Interviewer: The target is a reverse transcriptase domain-containing protein from Bacillota: MVDDFLLIPIPIMNKLAVSEVIKCNEVTLRYGLILSEDEARELIQTRAGALSSQGRIEFAGGIINKLIMNFCDSPFLSPSNYVSTLSDLIETFYYFKNETLDEIGDDELITFMKKHFDKNCQGSLELLQNRDLEGLARNIRYGLDAYQEIDDIHEDFRKFFREANFDE

The starting minibinder is: MITKEEAIKELEKLIEMAKNSKVENKEVIIEGLELAKSRAEKLDGNVDFKVTFVNGLKLPDGYPISIRIKNA

Here is the predicted structure of the unmutated complex.
Amino acid sequence: MVDDFLLIPIPIMNKLAVSEVIKCNEVTLRYGLILSEDEARELIQTRAGALSSQGRIEFAGGIINKLIMNFCDSPFLSPSNYVSTLSDLIETFYYFKNETLDEIGDDELITFMKKHFDKNCQGSLELLQNRDLEGLARNIRYGLDAYQEIDDIHEDFRKFFREANFDE
Amino acid sequence: MITKEEAIKELEKLIEMAKNSKVENKEVIIEGLELAKSRAEKLDGNVDFKVTFVNGLKLPDGYPISIRIKNA
């Protein structure tokens, strides 16, 4: 069954992915953030679940490594929330790739998520998901400027872009 | 959007390029490309197909990091 294949990672690809995720520890150690091998496999399994709905194959650490490298310096990550936050970010990333109709590149979406997680959302995944990413997805689905009202532009500029959106 | 036959031909080309390359972990790359080809063979009609490469660099100078293959 196709669903069975999507839930069971390919053995060689899984070994490479675990190795690449663990190598991120060489960088994240300075922030006190370390993944065990079991935790890395858990994150890869979380990704495998998310990939099934998107018809997507990833060969290595891929998005997991990009999320780790972009988020490891966040003041809102700590050893106690590291793995759970990464797991939520993985699911959030793939969900919003789909909700933004894959019109935003992987690096661009991750950069948006990190900037908003640290700045606008102050470490709140709920705000990131339900406000900032939902706003991005809504704008794209309705053919609006993707960053309307959700950019880190000054309040004056955000108000200006909102009012301009009323024009036909 | 392309036909599944066009996607399969592109995947076959990438597999051959990977086999002839010296790229690190080429066995993993070939395994993933073969999986994508197998999935494409089970689809019907036109497909949504995209290969993303590390830093945008295609074989042999880079390697694929993800593939999207599904019914359009």

All structures and binding effects here are predictions rather than measurements.

What does the binder mutant V23I/I29T/N46Y do?

Designer: I29 grazes target F59, while V23 and N46 have no steady target contact. The mutant is predicted to be neutral, so the starting design stays. Contacts are unchanged, suggesting these positions are peripheral.

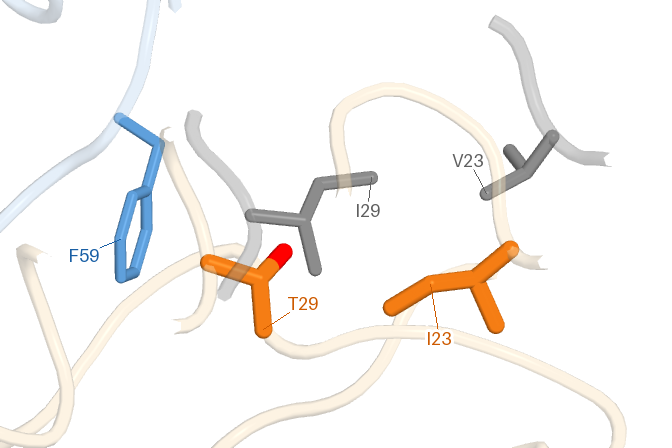
I29T and V23I are shown with target F59, with old side chains gray, new ones orange and target residues blue. These views use one predicted model apiece and draw its polar contacts as dashes; the text counts only contacts that most of the models share.

Interviewer: What about E31M/I67N/R68Y?

Designer: E31 lies against target I10 and I12, I67 pairs backbones with target I57 and touches F59, and R68 forms a salt bridge with target D102. Predicted binding is far weaker. No reliable pose emerges, perhaps because a hydrophobic contact and a charge pair disappear together.

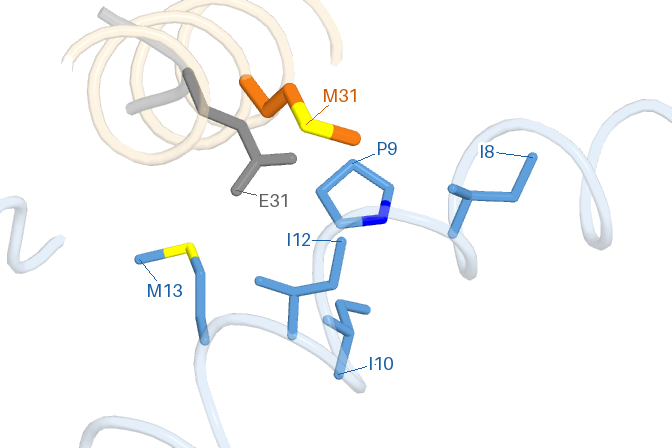
E31M is shown with target I10, I12 and M13.

Interviewer: And N25H/P64I/S66T?

Designer: These residues touch target L16, F59 and E58, respectively. Computed binding goes down sharply, leaving the new contacts uncertain. Losing proline may loosen the loop leading into the binder's second strand.

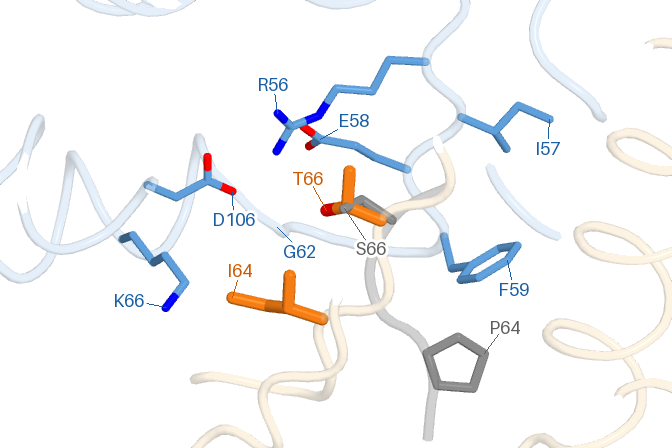
P64I/S66T is overlaid on the earlier pose, with target E58 and F59.

Interviewer: How does M17Q/N25Q/I65V fare?

Designer: M17 has no lasting target contact, N25 touches target L16, and I65 shares a backbone hydrogen bond with target F59. The mutant ranks lower and cannot be placed reliably. Valine could make the same backbone bond, so the contacts offer no clear explanation.

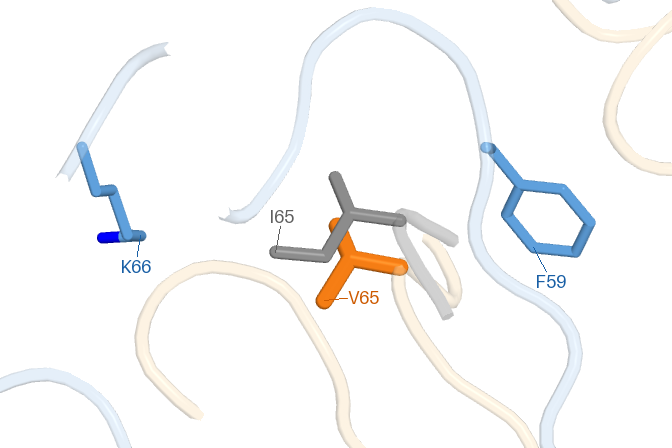
I65V is shown with target F59 and K66.

Interviewer: What happens with E31K/P64I/I65F?

Designer: E31 meets target I10 and I12, while P64 and I65 meet target F59. This is predicted to be deleterious. The pose is uncertain, but the charge reversal or a reshaped strand entrance could be responsible.

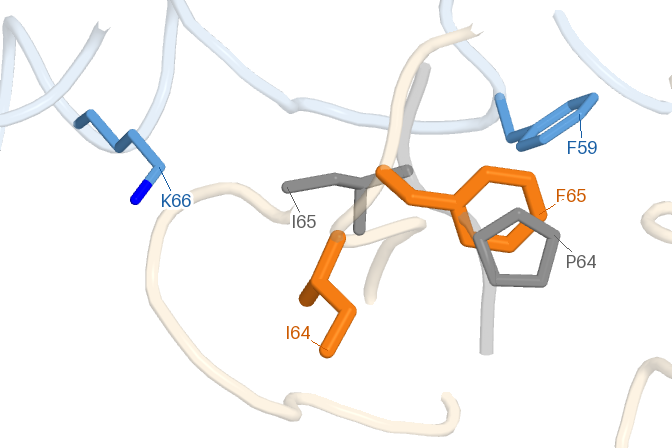
P64I/I65F is overlaid on the earlier pose, with target F59 and K66.

Interviewer: And A36Y/K42L/S66E?

Designer: A36 brushes target I57, K42 has no steady partner, and S66 rests against target E58. Predicted binding is much weaker, with no dependable pose. Glutamate may repel target E58, and tyrosine may crowd I57.

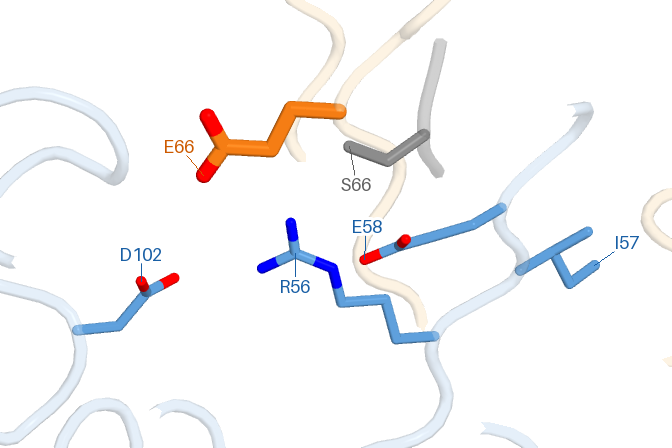
S66E is overlaid on the earlier pose, with target R56, E58 and D102.

Interviewer: What does V28L/S66L/R68S do?

Designer: V28 nestles against target I12, M13 and L16, S66 touches target E58, and R68 pairs with target D102. It ranks far lower, with its contacts unresolved. Serine cannot keep the salt bridge, and the larger leucines may fit poorly.

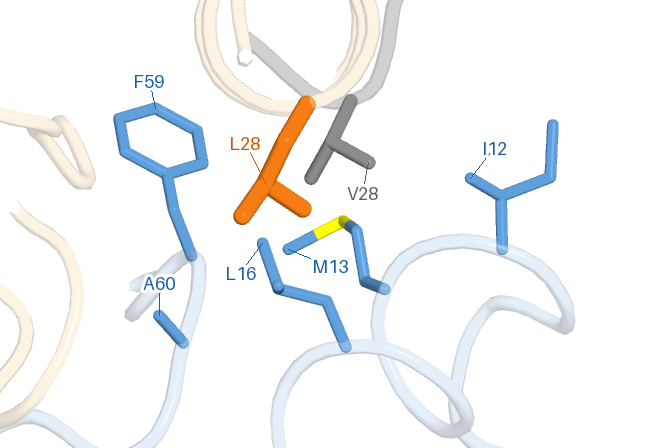
V28L is overlaid on the earlier pose, with target I12, M13 and L16.

Interviewer: How about A36V/R39L/I65K?

Designer: R39 leans on target I57, which A36 only grazes, and I65 bonds to the backbone of target F59. The combination is predicted to be very damaging. Without a trustworthy pose, I can only suggest that branched side chains disturb the second helix's fit against target I57.

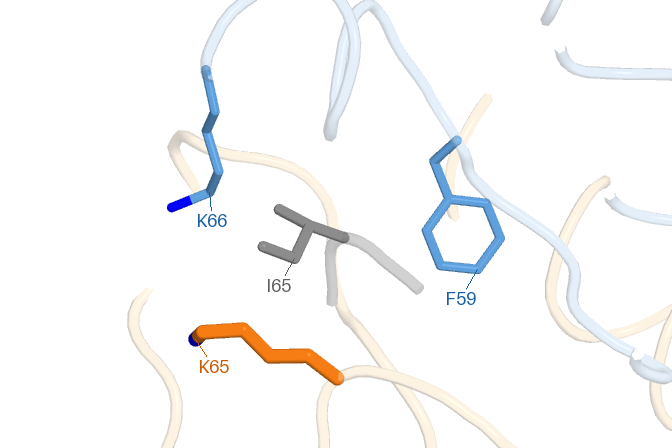
I65K is overlaid on the earlier pose, with target F59 and K66.

Interviewer: And E31Q/I65W/I67W?

Designer: E31 touches target I10 and I12, while I65 and I67 pair backbones with target F59 and I57. Computed binding goes down, and the placement is unclear. Two tryptophans may be too bulky for close strand pairing.

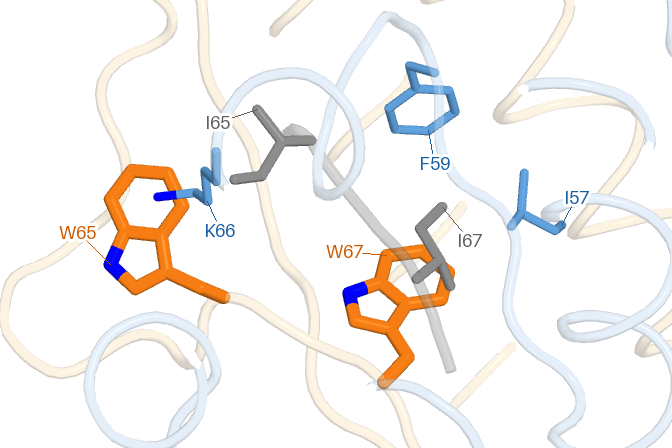
I65W/I67W is overlaid on the earlier pose, with target I57 and F59.

Interviewer: What comes of I29L/S66N/K70S?

Designer: I29 skims target F59, S66 contacts target E58, and K70 brushes target Q54 and G55. It ranks much lower, so the start remains the best design so far. No convincing pose appears, possibly because asparagine suits a strand poorly.

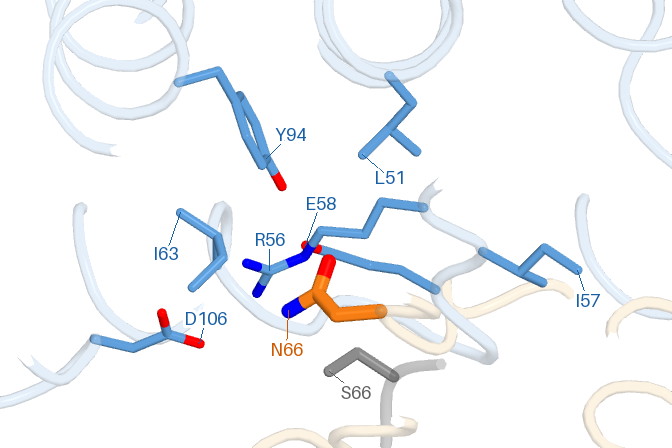
S66N is overlaid on the earlier pose, with target R56, I57 and E58.

Interviewer: And I29T/L57T/K58P?

Designer: I29 grazes target F59, and the binder's loop residues L57 and K58 make no steady target contact. Predicted binding is stronger, making this the best design so far. The new residues add no contacts, but binder V28 now reaches target F59. Proline might help indirectly by stiffening the loop. I29T also appears in the neutral mutant, which hints at the loop changes without isolating them.

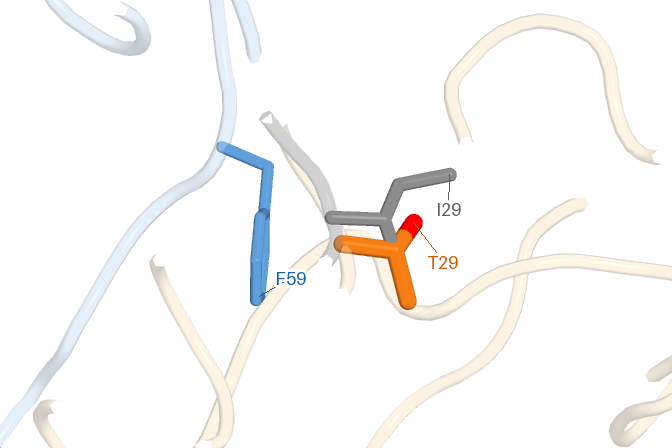
I29T is shown with target F59.

Interviewer: On that background, what does G32K/I65M/R68N do?

Designer: G32 lightly touches target M13, I57 and F59, and I65 pairs with target F59. R68 forms its salt bridge with target D102, near the target's similarly charged R56. The mutant is predicted to be deleterious, and its pose is doubtful. Lysine may not fit glycine's space, and asparagine gives up the salt bridge.

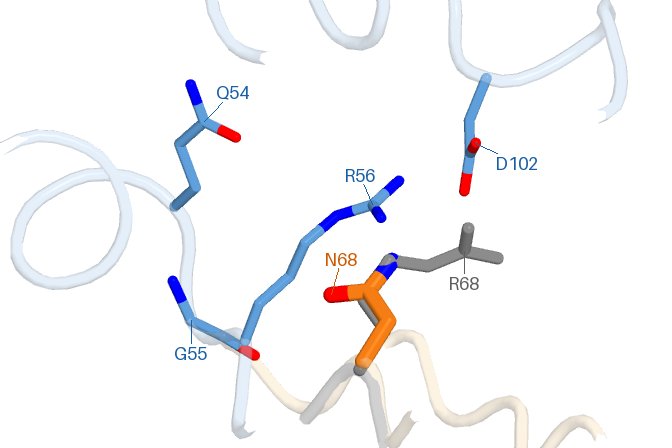
R68N is overlaid on the earlier pose, with target R56 and D102.

Interviewer: What about V28D/T29F/P64I?

Designer: V28 contacts target I12, M13, L16 and F59. P64 also rests on that phenylalanine, which T29 grazes. Computed binding goes down steeply. The new contacts are uncertain, but burying aspartate among hydrophobic residues is probably costly.

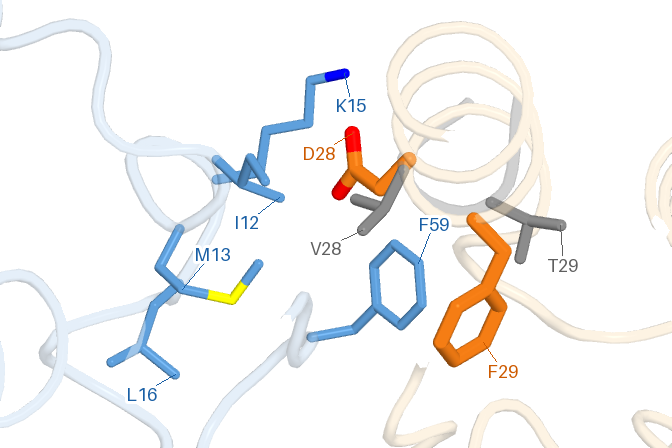
V28D/T29F is shown with target I12, M13, L16 and F59.

Interviewer: How does P64M/I67Y/I69S compare?

Designer: P64 and I67 lie against target F59, while I67 and I69 pair backbones with target I57 and G55. Predicted binding is far weaker, with no settled pose. Backbone bonds don't require particular side chains, so altered packing or strand shape seems the likelier cause.

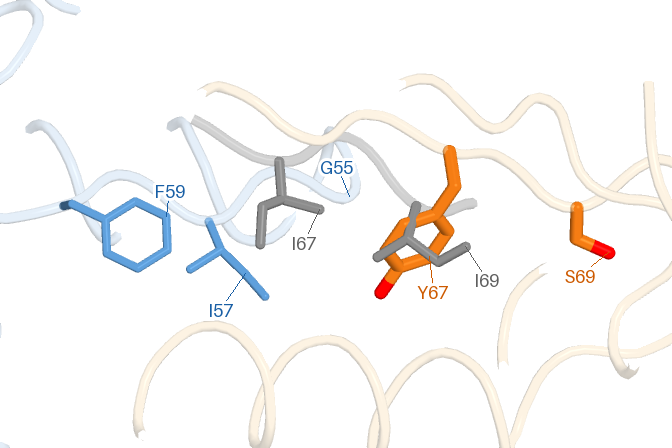
I67Y/I69S is overlaid on the earlier pose, with target G55, I57 and F59.

Interviewer: And I30L/T52L/V54K?

Designer: None of these residues steadily contacts the target. The mutant is predicted to be highly advantageous and becomes the best design so far. L52, on the first strand, now touches target D102, while L30 and K54 still lack steady partners. Binder R68 gains contact with target N98, and binder V28 loses target L16. Leucine may shelter the salt bridge to target D102 from water, though no mutation can be credited alone.

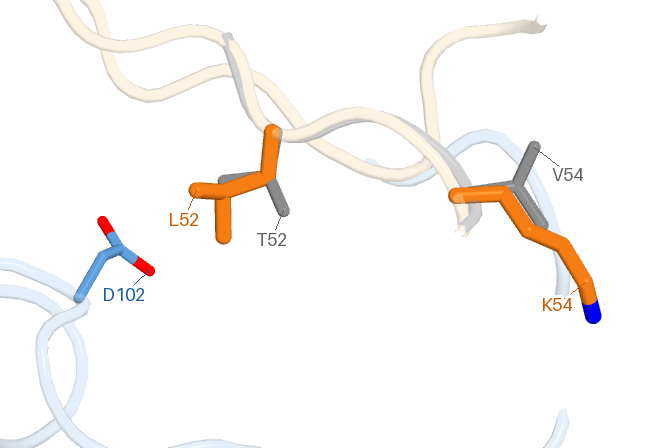
T52L/V54K is shown with target D102, the old binder overlaid on the new pose.

Interviewer: From there, what does L35M/P64L/I65N do?

Designer: L35 sits against target I57, while P64 touches target F59 and I65 bonds to its backbone. This ranks far lower and is not kept. Its placement is unreliable, perhaps because replacing proline and isoleucine loosens the start of the strand.

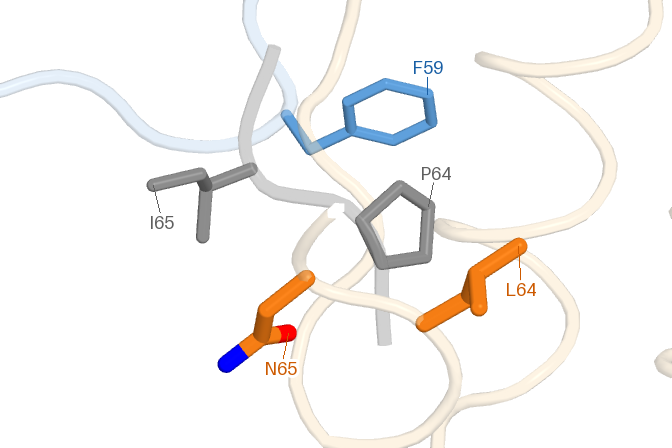
P64L/I65N is overlaid on the earlier pose, with target F59.

Interviewer: Which design is best overall?

Designer: The one carrying I29T/I30L/T52L/V54K/L57T/K58P. Its interface is confidently modelled, and predicted binding is far stronger than at the start. Its sequence is: MITKEEAIKELEKLIEMAKNSKVENKEVTLEGLELAKSRAEKLDGNVDFKVLFKNGTPLPDGYPISIRIKNA

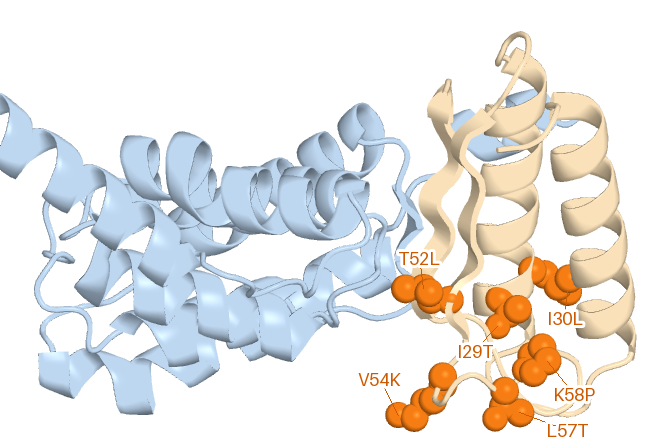
The final complex is shown with the target pale blue, the binder pale orange and side chains that differ from the start as orange spheres.

Interviewer: What does this target want from a binder?

Designer: The predictions favor a strand that pairs with the target's own, with binder I65, I67 and I69 bonding backbone to backbone with target F59, I57 and G55. Isoleucine suits that extended shape. They also favor nonpolar cover, from binder P64 and I67 over target F59, and from binder L35 and the long side chain of R39 over target I57. R39 also hydrogen bonds to the backbone of target R56.

Beside target D102, the favored arrangement is a leucine at binder position 52 and a long, positive side chain at 68, where arginine forms the salt bridge and touches target N98 and L101.

The predictions disfavor replacing binder P64 through I69, adding bulk at binder positions 32 or 36, or putting an acid at 28 or 66, although each warning rests on combined mutations. They favor preserving the pairing strand and varying residues that have little or no target contact.